Student: The target is the GntR family transcriptional repressor of the pyruvate dehydrogenase complex, from Actinomycetes.

Target: MAQDVARPSLADALTERMLELIRADGLRPGDRLPSARELSQRFAVTTPTLREALRRLEATGAVQLRHGSGIYVGADLERVVIPNPNVGELEADRLLQLLDARLLIEPPLAGRAARLAGPADVELLRAILDQAGADLRGGEPAGRNAAARPAPHGSHTHASDAEARLHKANMSFHSEVAGVAGNSVLCEVIDSLLTVHASEQREIQRIFDDRVRDFEEHSAILAAIEAGAEADAEALMRSHLTDIKHVIEQRLA

Starting binder: MRSEAERFRRQFAKLKRAIRRFRRSRRDGSDEAERELLEAMAEMERAFGANRLRRSLRFLGLL

Folding the sequences together gives this model.
């Protein structure tokens, strides 16, 4: 059984989540991270498990444990994390550039996924889409007589939660398709585009808001992958991303 | 015994439940839920490999 570099552990899972936290919050070397107690609670892990993840991050230089003072982003963060360049500002040109990059890479990877996918690959993709389908139904407006409400109250409605899960499912679908294609470097590139630029990807999804169409297009891609239809999977992925690009171009013209 | 697809679905469902229980147990401070999660992770890895485990964990929100 392979063990070293390929074997995930709970500490490895936490390490990835902590790097994502640093990126998402725009933290820089020297910035303070939440306390170990807060991180334990946020990630729902025991203190020993969290300490192991922190030791690994400290060994790489991504964090620094300061005696009696807390946890800080380390000086070597840039060796480990791609910086998040534009957390608070979104421009049309940037959204289109992200889609152009995805159009260059994702369609050929979908074709390769169709050639290489085994039953477990298909089932994970199906689980992603099943969850998305369930969330799509749960995110629909309440009854036919929903009147305009005076002012928004509470940001944690079931619809808001469903939209967040739909976004996660969308990103997971694209990331998993790339992962099936078997090129770990290209998979890392796609993962970076989807995670480092998560706010831009969320804006793209907000503009391309036909959730039923999105779900149907993903389902068609999965069907092509399941059938081993390499050319169809590539063409369907290209068509999907091109459709998104066109909608964004029209909305921002 | 079972098809690979059915074996994956069963193991994925087990992993998903273990993650849910682990997240809920944080208030109780129970090592049992963490142990159960580690066991489910090991089972998925043995059956389907480390890459499949990593991707399943990413989708389920643990990674």
């Amino acid at each position: 059984m392979a063990q070293d570099v390929a074997r995930p552990s709970l500490a490895d899972a936490l390490t990835e989540r902590m790097l994502e936290l640093i990126r998402a919050d725009g933290l820089r070397p020297g910035d303070r991270l939440p306390s170990a107690r807060e991180l334990s609670q946020r990630f729902a892990v025991t203190t020993p498990t969290l300490r192991e993840a922190l030791r690994r991050l400290e060994a790489t230089g991504a964090v620094q444990l300061r005696h009696g003072s807390g946890i800080y982003v380390g000086a070597d963060l840039e060796r480990v994390v791609i910086p998040n360049p534009n957390v608070g500002e979104l421009e049309a040109d940037r959204l289109l550039q992200l889609l152009d990059a995805r159009l260059l890479i994702e369609p050929p990877l979908a074709g390769r996924a169709a050639r290489l996918a085994g039953p477990a690959d298909v089932e994970l993709l199906r689980a992603i889409l099943d969850q998305a389908g369930a969330d799509l139904r749960g995110g629909e407006p309440a009854g036919r007589n929903a009147a305009a409400r005076p002012a928004p109250h509470g940001s944690h409605t079931h619809a808001s939660d469903a939209e967040a899960r739909l976004h996660k499912a969308n990103m997971s679908f694209h990331s998993e398709v790339a992962g099936v294609a078997g090129n770990s470097v290209l998979c890392e590139v796609i993962d970076s585009l989807l995670t480092v630029h998560a706010s831009e990807q969320r804006e793209i999804q907000r503009i391309f808001d036909d959730r039923v169409r999105d779900f149907e297009e993903h389902s068609a891609i999965l069907a092509a992958i399941e059938a081993g239809a390499e050319a169809d999977a590539e063409a369907l992925m290209r068509s999907h991303l091109t459709d998104i690009k066109h909608v964004i171009e029209q909305r921002l013209a | 015994m079972r098809s690979e697809a059915e074996r994956f679905r069963r193991q994925f469902a087990k992993l998903k439940r273990a993650i849910r229980r682990f997240r809920r147990s944080r208030r109780d401070g129970s090592d049992e839920a963490e142990r159960e999660l580690l066991e489910a992770m090991a089972e998925m890895e043995r059956a389907f490999g480390a890459n499949r485990l990593r991707r399943s964990l990413r989708f389920l929100g643990l990674l």

Tutor: All structures and outcomes here come from computation, not experiment.

Student: Binder E4 rests against target P119, and binder R55 forms a salt bridge with target E176. Is E4Y with R55H predicted to weaken or strengthen binding?

Tutor: To weaken it greatly, with no reliable pose. The broken bridge may matter, but this candidate cannot separate the two mutations.

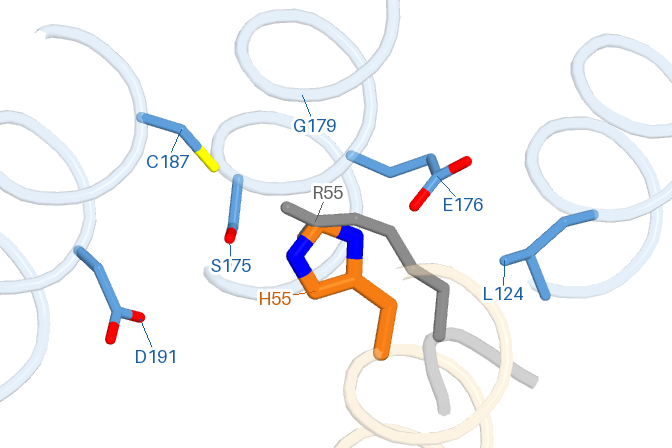
Binder R55H near target L124, E176 and D191, with the old side chain gray, the new one orange and target residues blue. The close-ups each come from a single predicted structure, whose polar contacts are dashed; the text counts only contacts that most of the models share.

Student: Binder R9 forms a salt bridge with target E123. Should R9W give the target a stronger partner than the reference, our best design so far?

Tutor: No, a much weaker one is predicted, and its placement is uncertain. Tryptophan is bulky and has no charge to offer E123.

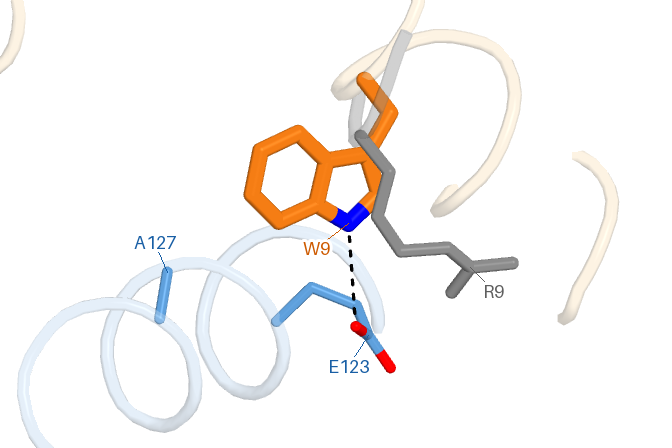
Binder R9W near target E123 and A127.

Student: Binder R26, in a loop, grazes target A44. Should I expect R26G to leave binding intact, or change it?

Tutor: Expect it roughly intact. Glycine makes no lasting contact, so the arginine probably adds little. The reference stays.

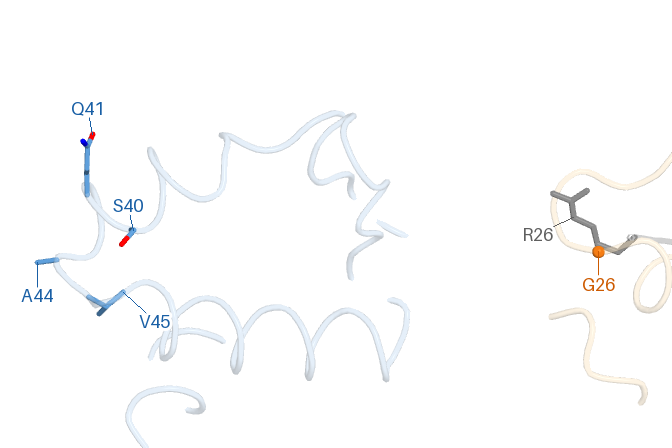
Binder R26G near target Q41, A44 and V45.

Student: True or false: with R55W alone, replacing the partner of target E176, the binder no longer binds as well as the reference.

Tutor: True, it is predicted to bind far less well, without a dependable pose. A large ring apparently cannot substitute for the charge pair.

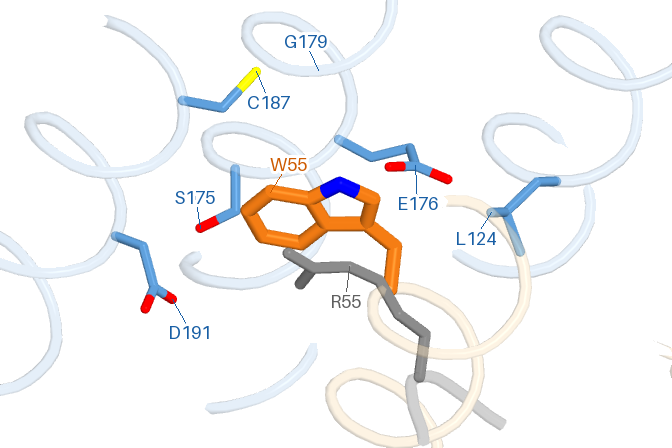
Binder R55W near target L124, E176 and D191.

Student: Binder A5 sits against target E123. What is the expected affinity change for A5E?

Tutor: A large decrease, with no trustworthy pose. Glutamate may crowd this spot, and it brings a negative charge beside another.

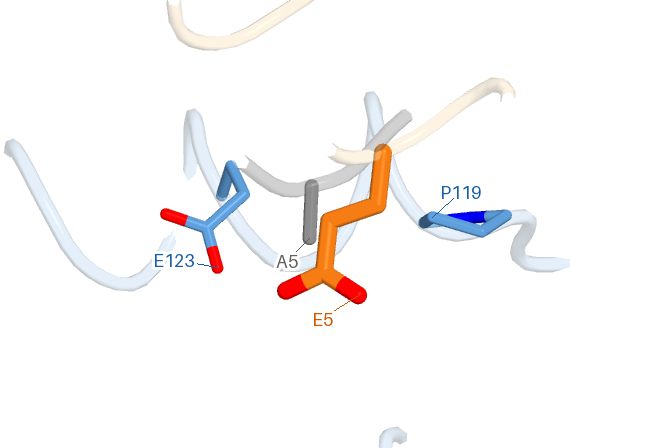
Binder A5E near target P119 and E123.

Student: Binder E4 and A5 touch target P119 and E123, respectively. Does the E4I, A5L variant lose predicted affinity?

Tutor: Yes, a great deal, and the pose is unresolved. Leucine is uncharged, so crowding could explain both results at position 5, though E4I may contribute.

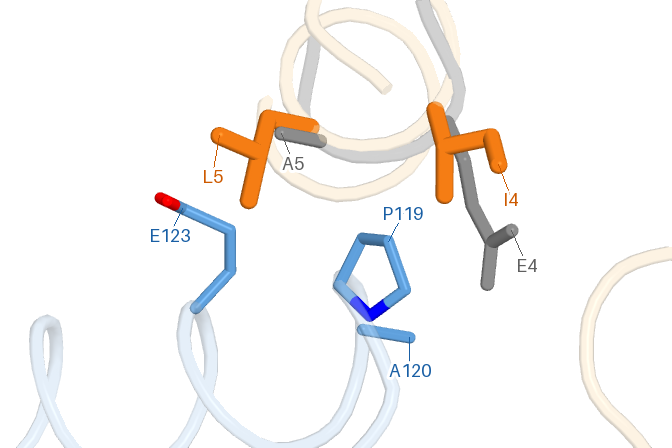
Binder E4I and A5L, laid onto the reference pose, near target P119, A120 and E123.

Student: Binder E45 forms a salt bridge with target R7, and binder R54 hydrogen-bonds to the backbone of target A6. Does E45Y with R54Y weaken or strengthen modelled binding?

Tutor: It weakens it sharply, leaving no credible pose. Both polar links are probably disturbed, but I cannot apportion the blame.

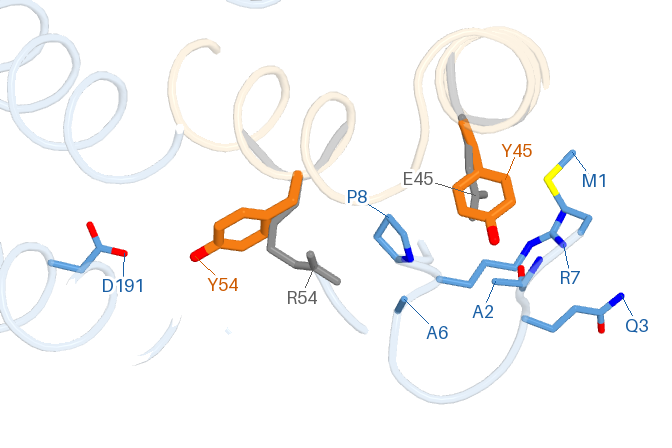
Binder E45Y and R54Y, laid onto the reference pose, near target A6, R7 and P8.

Student: Binder L53 nestles against target P8. Could you check whether L53F makes a stronger partner?

Tutor: No, it is predicted to be weaker, with an uncertain pose. Both residues are hydrophobic, so the ring's size or shape may be the problem.

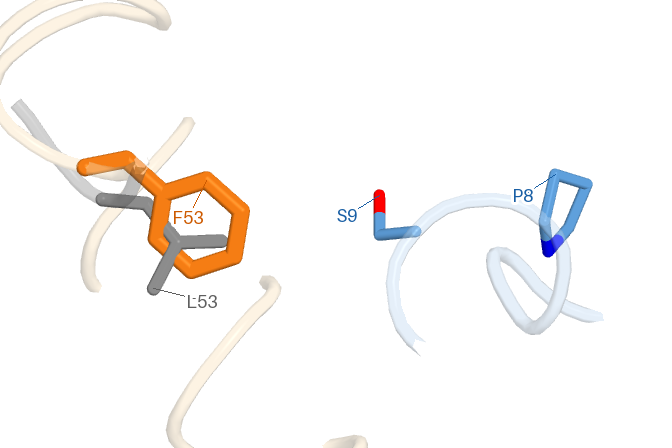
Binder L53F near target P8 and S9.

Student: Back to binder R9, paired with target E123. Should I expect R9A to preserve binding or change it?

Tutor: Expect a change, much for the worse, and no settled pose. Small and large replacements both suffer, which points to the lost salt bridge.

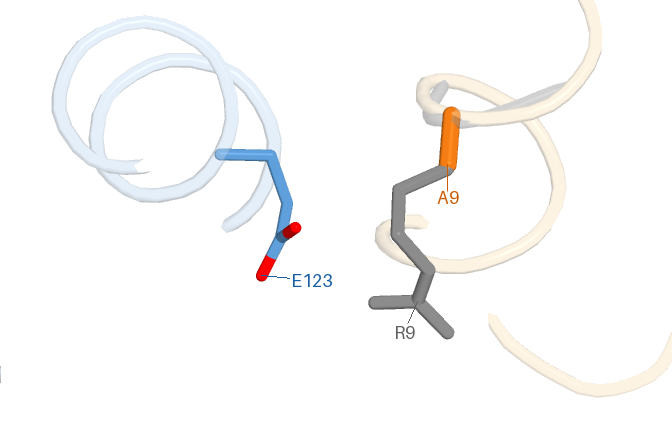
Binder R9A, laid onto the reference pose, near target E123.

Student: Binder E34 touches target L10 and hydrogen-bonds to target T46 and T49. True or false: E34V binds less well than the reference.

Tutor: True, according to the prediction, and its placement is doubtful. Valine's short, nonpolar side chain cannot make those hydrogen bonds, a plausible cause.

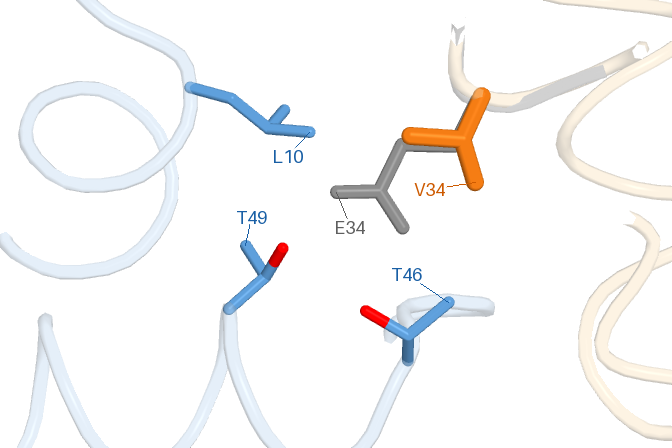
Binder E34V, laid onto the reference pose, near target L10, T46 and T49.

Student: What affinity change is expected for A5N, again beside target E123?

Tutor: A large decrease, with no reliable pose. Acidic, hydrophobic and neutral polar replacements all fare badly, suggesting room for only a small side chain.

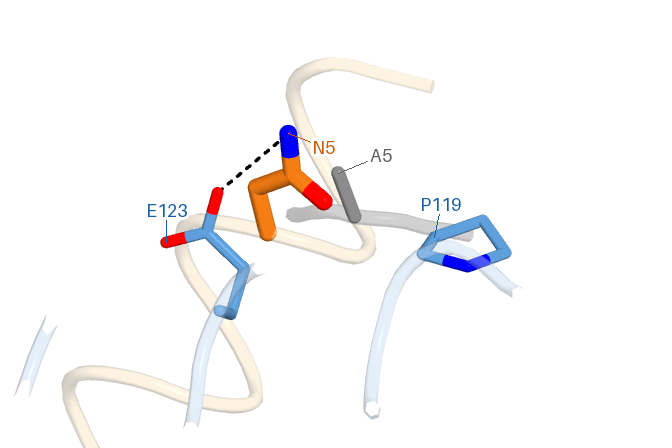
Binder A5N near target P119 and E123.

Student: Binder R26 skims target A44, and binder L62 touches target A13. Does R26G with L62R lose affinity?

Tutor: No, predicted affinity is about preserved. Binder G26 makes no lasting contact. The pose shifts, and binder R62 meets target K168 and hydrogen-bonds to target S172, while binder R58 loses its backbone hydrogen bond to K168. Gains and losses may cancel. Neither mutation is kept.

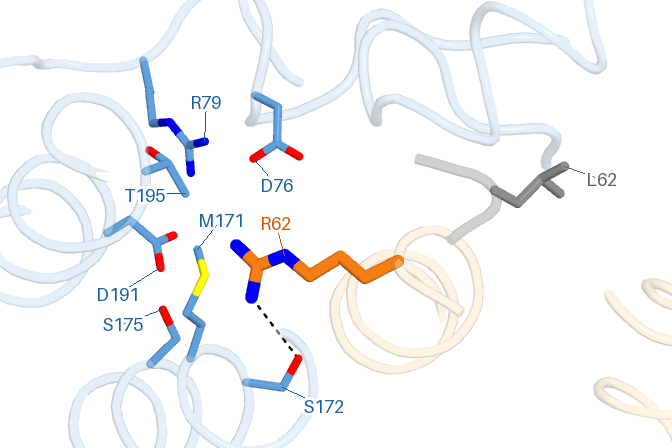
Binder L62R, with the old binder laid onto the new pose, near target M171, S172 and D191.

Student: Binder L63, the last residue, brushes target D12, A13 and E16. Is L63P predicted to weaken or strengthen binding?

Tutor: Neither; it is about steady. Proline lightly touches target A13, L14 and R17. Hydrogen bonds from binder K16 to target Q131 and binder R58 to target K168 disappear, so they may be dispensable. The reference is unchanged.

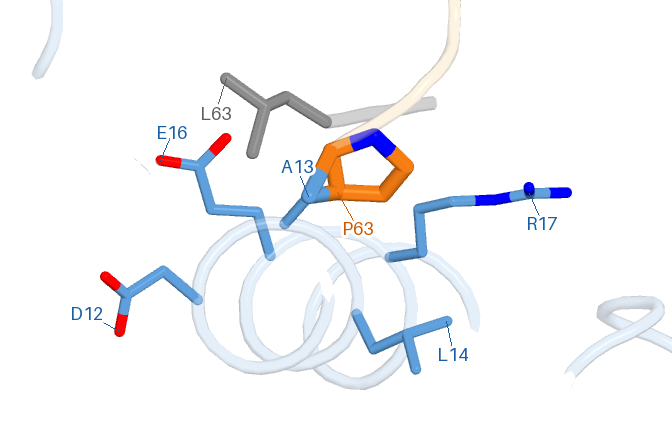
Binder L63P near target A13, L14 and R17.

Student: Binder E34 contacts target L10, T46 and T49, and binder M41 lies against target S9. Would E34A with M41A make a stronger partner?

Tutor: No, a weaker one is predicted, with no clear pose. Losing glutamate's hydrogen bonds would fit E34V too, but shortening methionine may also count.

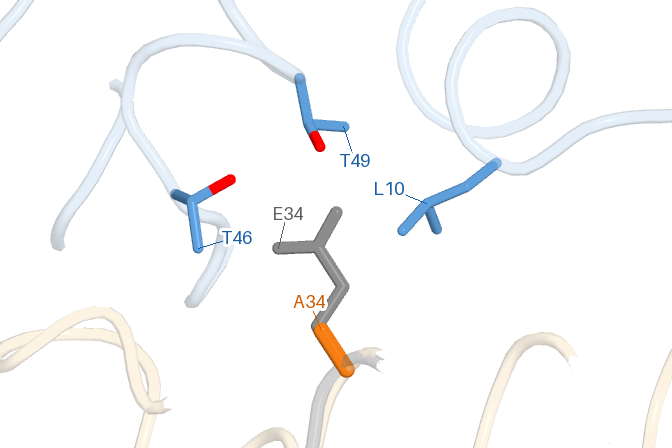
Binder E34A, laid onto the reference pose, near target L10, T46 and T49.

Student: Binder L57 has no consistent target contact. Should I expect L57Y to leave binding intact, or change it?

Tutor: Expect a change for the better. Tyrosine reaches target S9 and the pose shifts. Binder L62 and L63 gain contacts with target K168 and Q131, respectively, although binder R58 loses its backbone hydrogen bond to K168. The longer side chain probably finds unused surface. This candidate becomes the reference.

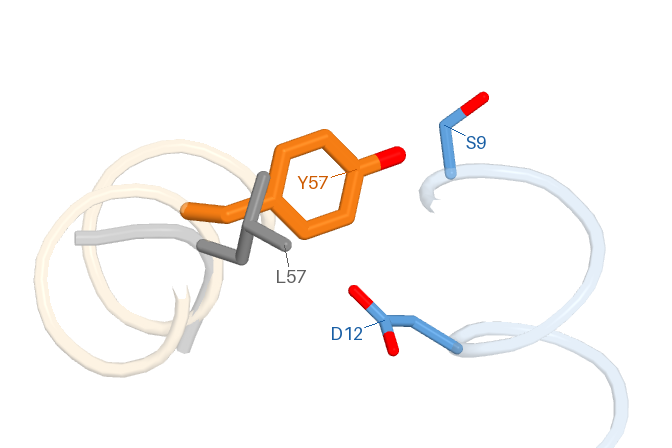
Binder L57Y near target S9 and D12.

Student: Binder R55 now forms salt bridges with target D121 and E176 and touches target G179. True or false: adding R55N makes it bind less well.

Tutor: True, far less well in the prediction, with no dependable pose. Like histidine and tryptophan, asparagine lacks arginine's long, reliably positive side chain, which this acidic patch seems to need.

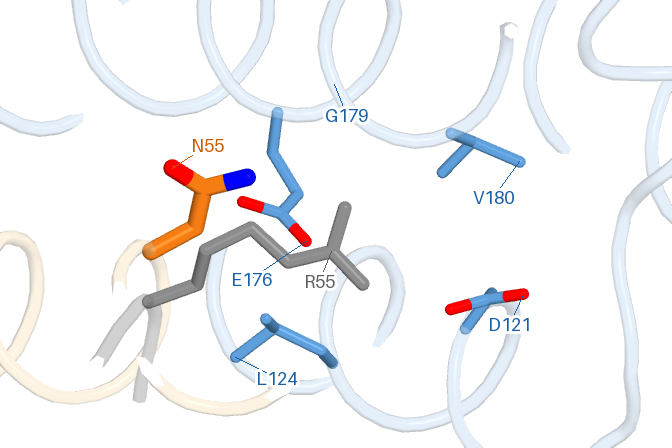
Binder R55N, laid onto the reference pose, near target D121, E176 and G179.

Student: Binder R52 touches target A120 and forms a salt bridge with target D121, while binder G61 has no stable contact. What affinity change is expected for R52M with G61T?

Tutor: A large increase. Methionine still touches A120 and D121, without the bridge. Threonine hydrogen-bonds to target R17 and leans on target F43. Binder L37 also reaches target A44, and binder R55 reaches target L124. The added contacts plausibly outweigh the lost charge pair, but neither mutation can be credited alone. Both are carried forward.

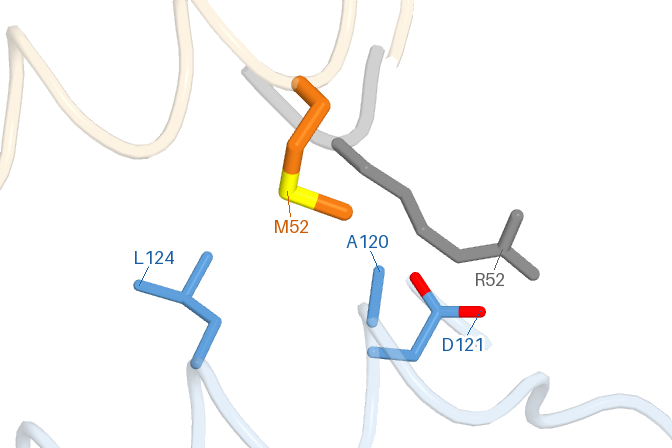
Binder R52M near target A120, D121 and L124.

Student: Which design is best overall?

Tutor: The one combining L57Y, R52M and G61T. It is predicted to bind far better than the start, with a confidently modelled interface.

Its sequence: MRSEAERFRRQFAKLKRAIRRFRRSRRDGSDEAERELLEAMAEMERAFGANMLRRSYRFLTLL

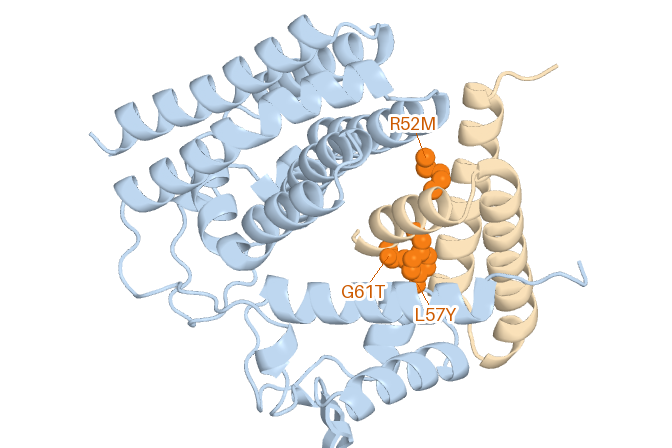
The final complex, with the target pale blue, the binder pale orange and side chains that differ from the start as orange spheres.

Student: So what does this target want from a binder?

Tutor: The predictions favor arginine at binder positions 9 and 55, the first facing target E123 and the second target D121 and E176. They also favor a small alanine at binder 5, glutamate at 34 near target T46, and leucine over phenylalanine at 53.

In the binder's third helix, they favor tyrosine at 57, which ends up touching target L10 and hydrogen-bonding to the backbone of target F43, and methionine at 52 together with threonine at 61. Binder F8 and F12 cover target L124, and binder F59 covers target I128, though none of these was varied. Binder positions 26, 62 and 63 tolerate the changes tried.

They argue against uncharged residues at binder 9 or 55, larger ones at 5, short nonpolar ones at 34, and tyrosines at 45 and 54 together.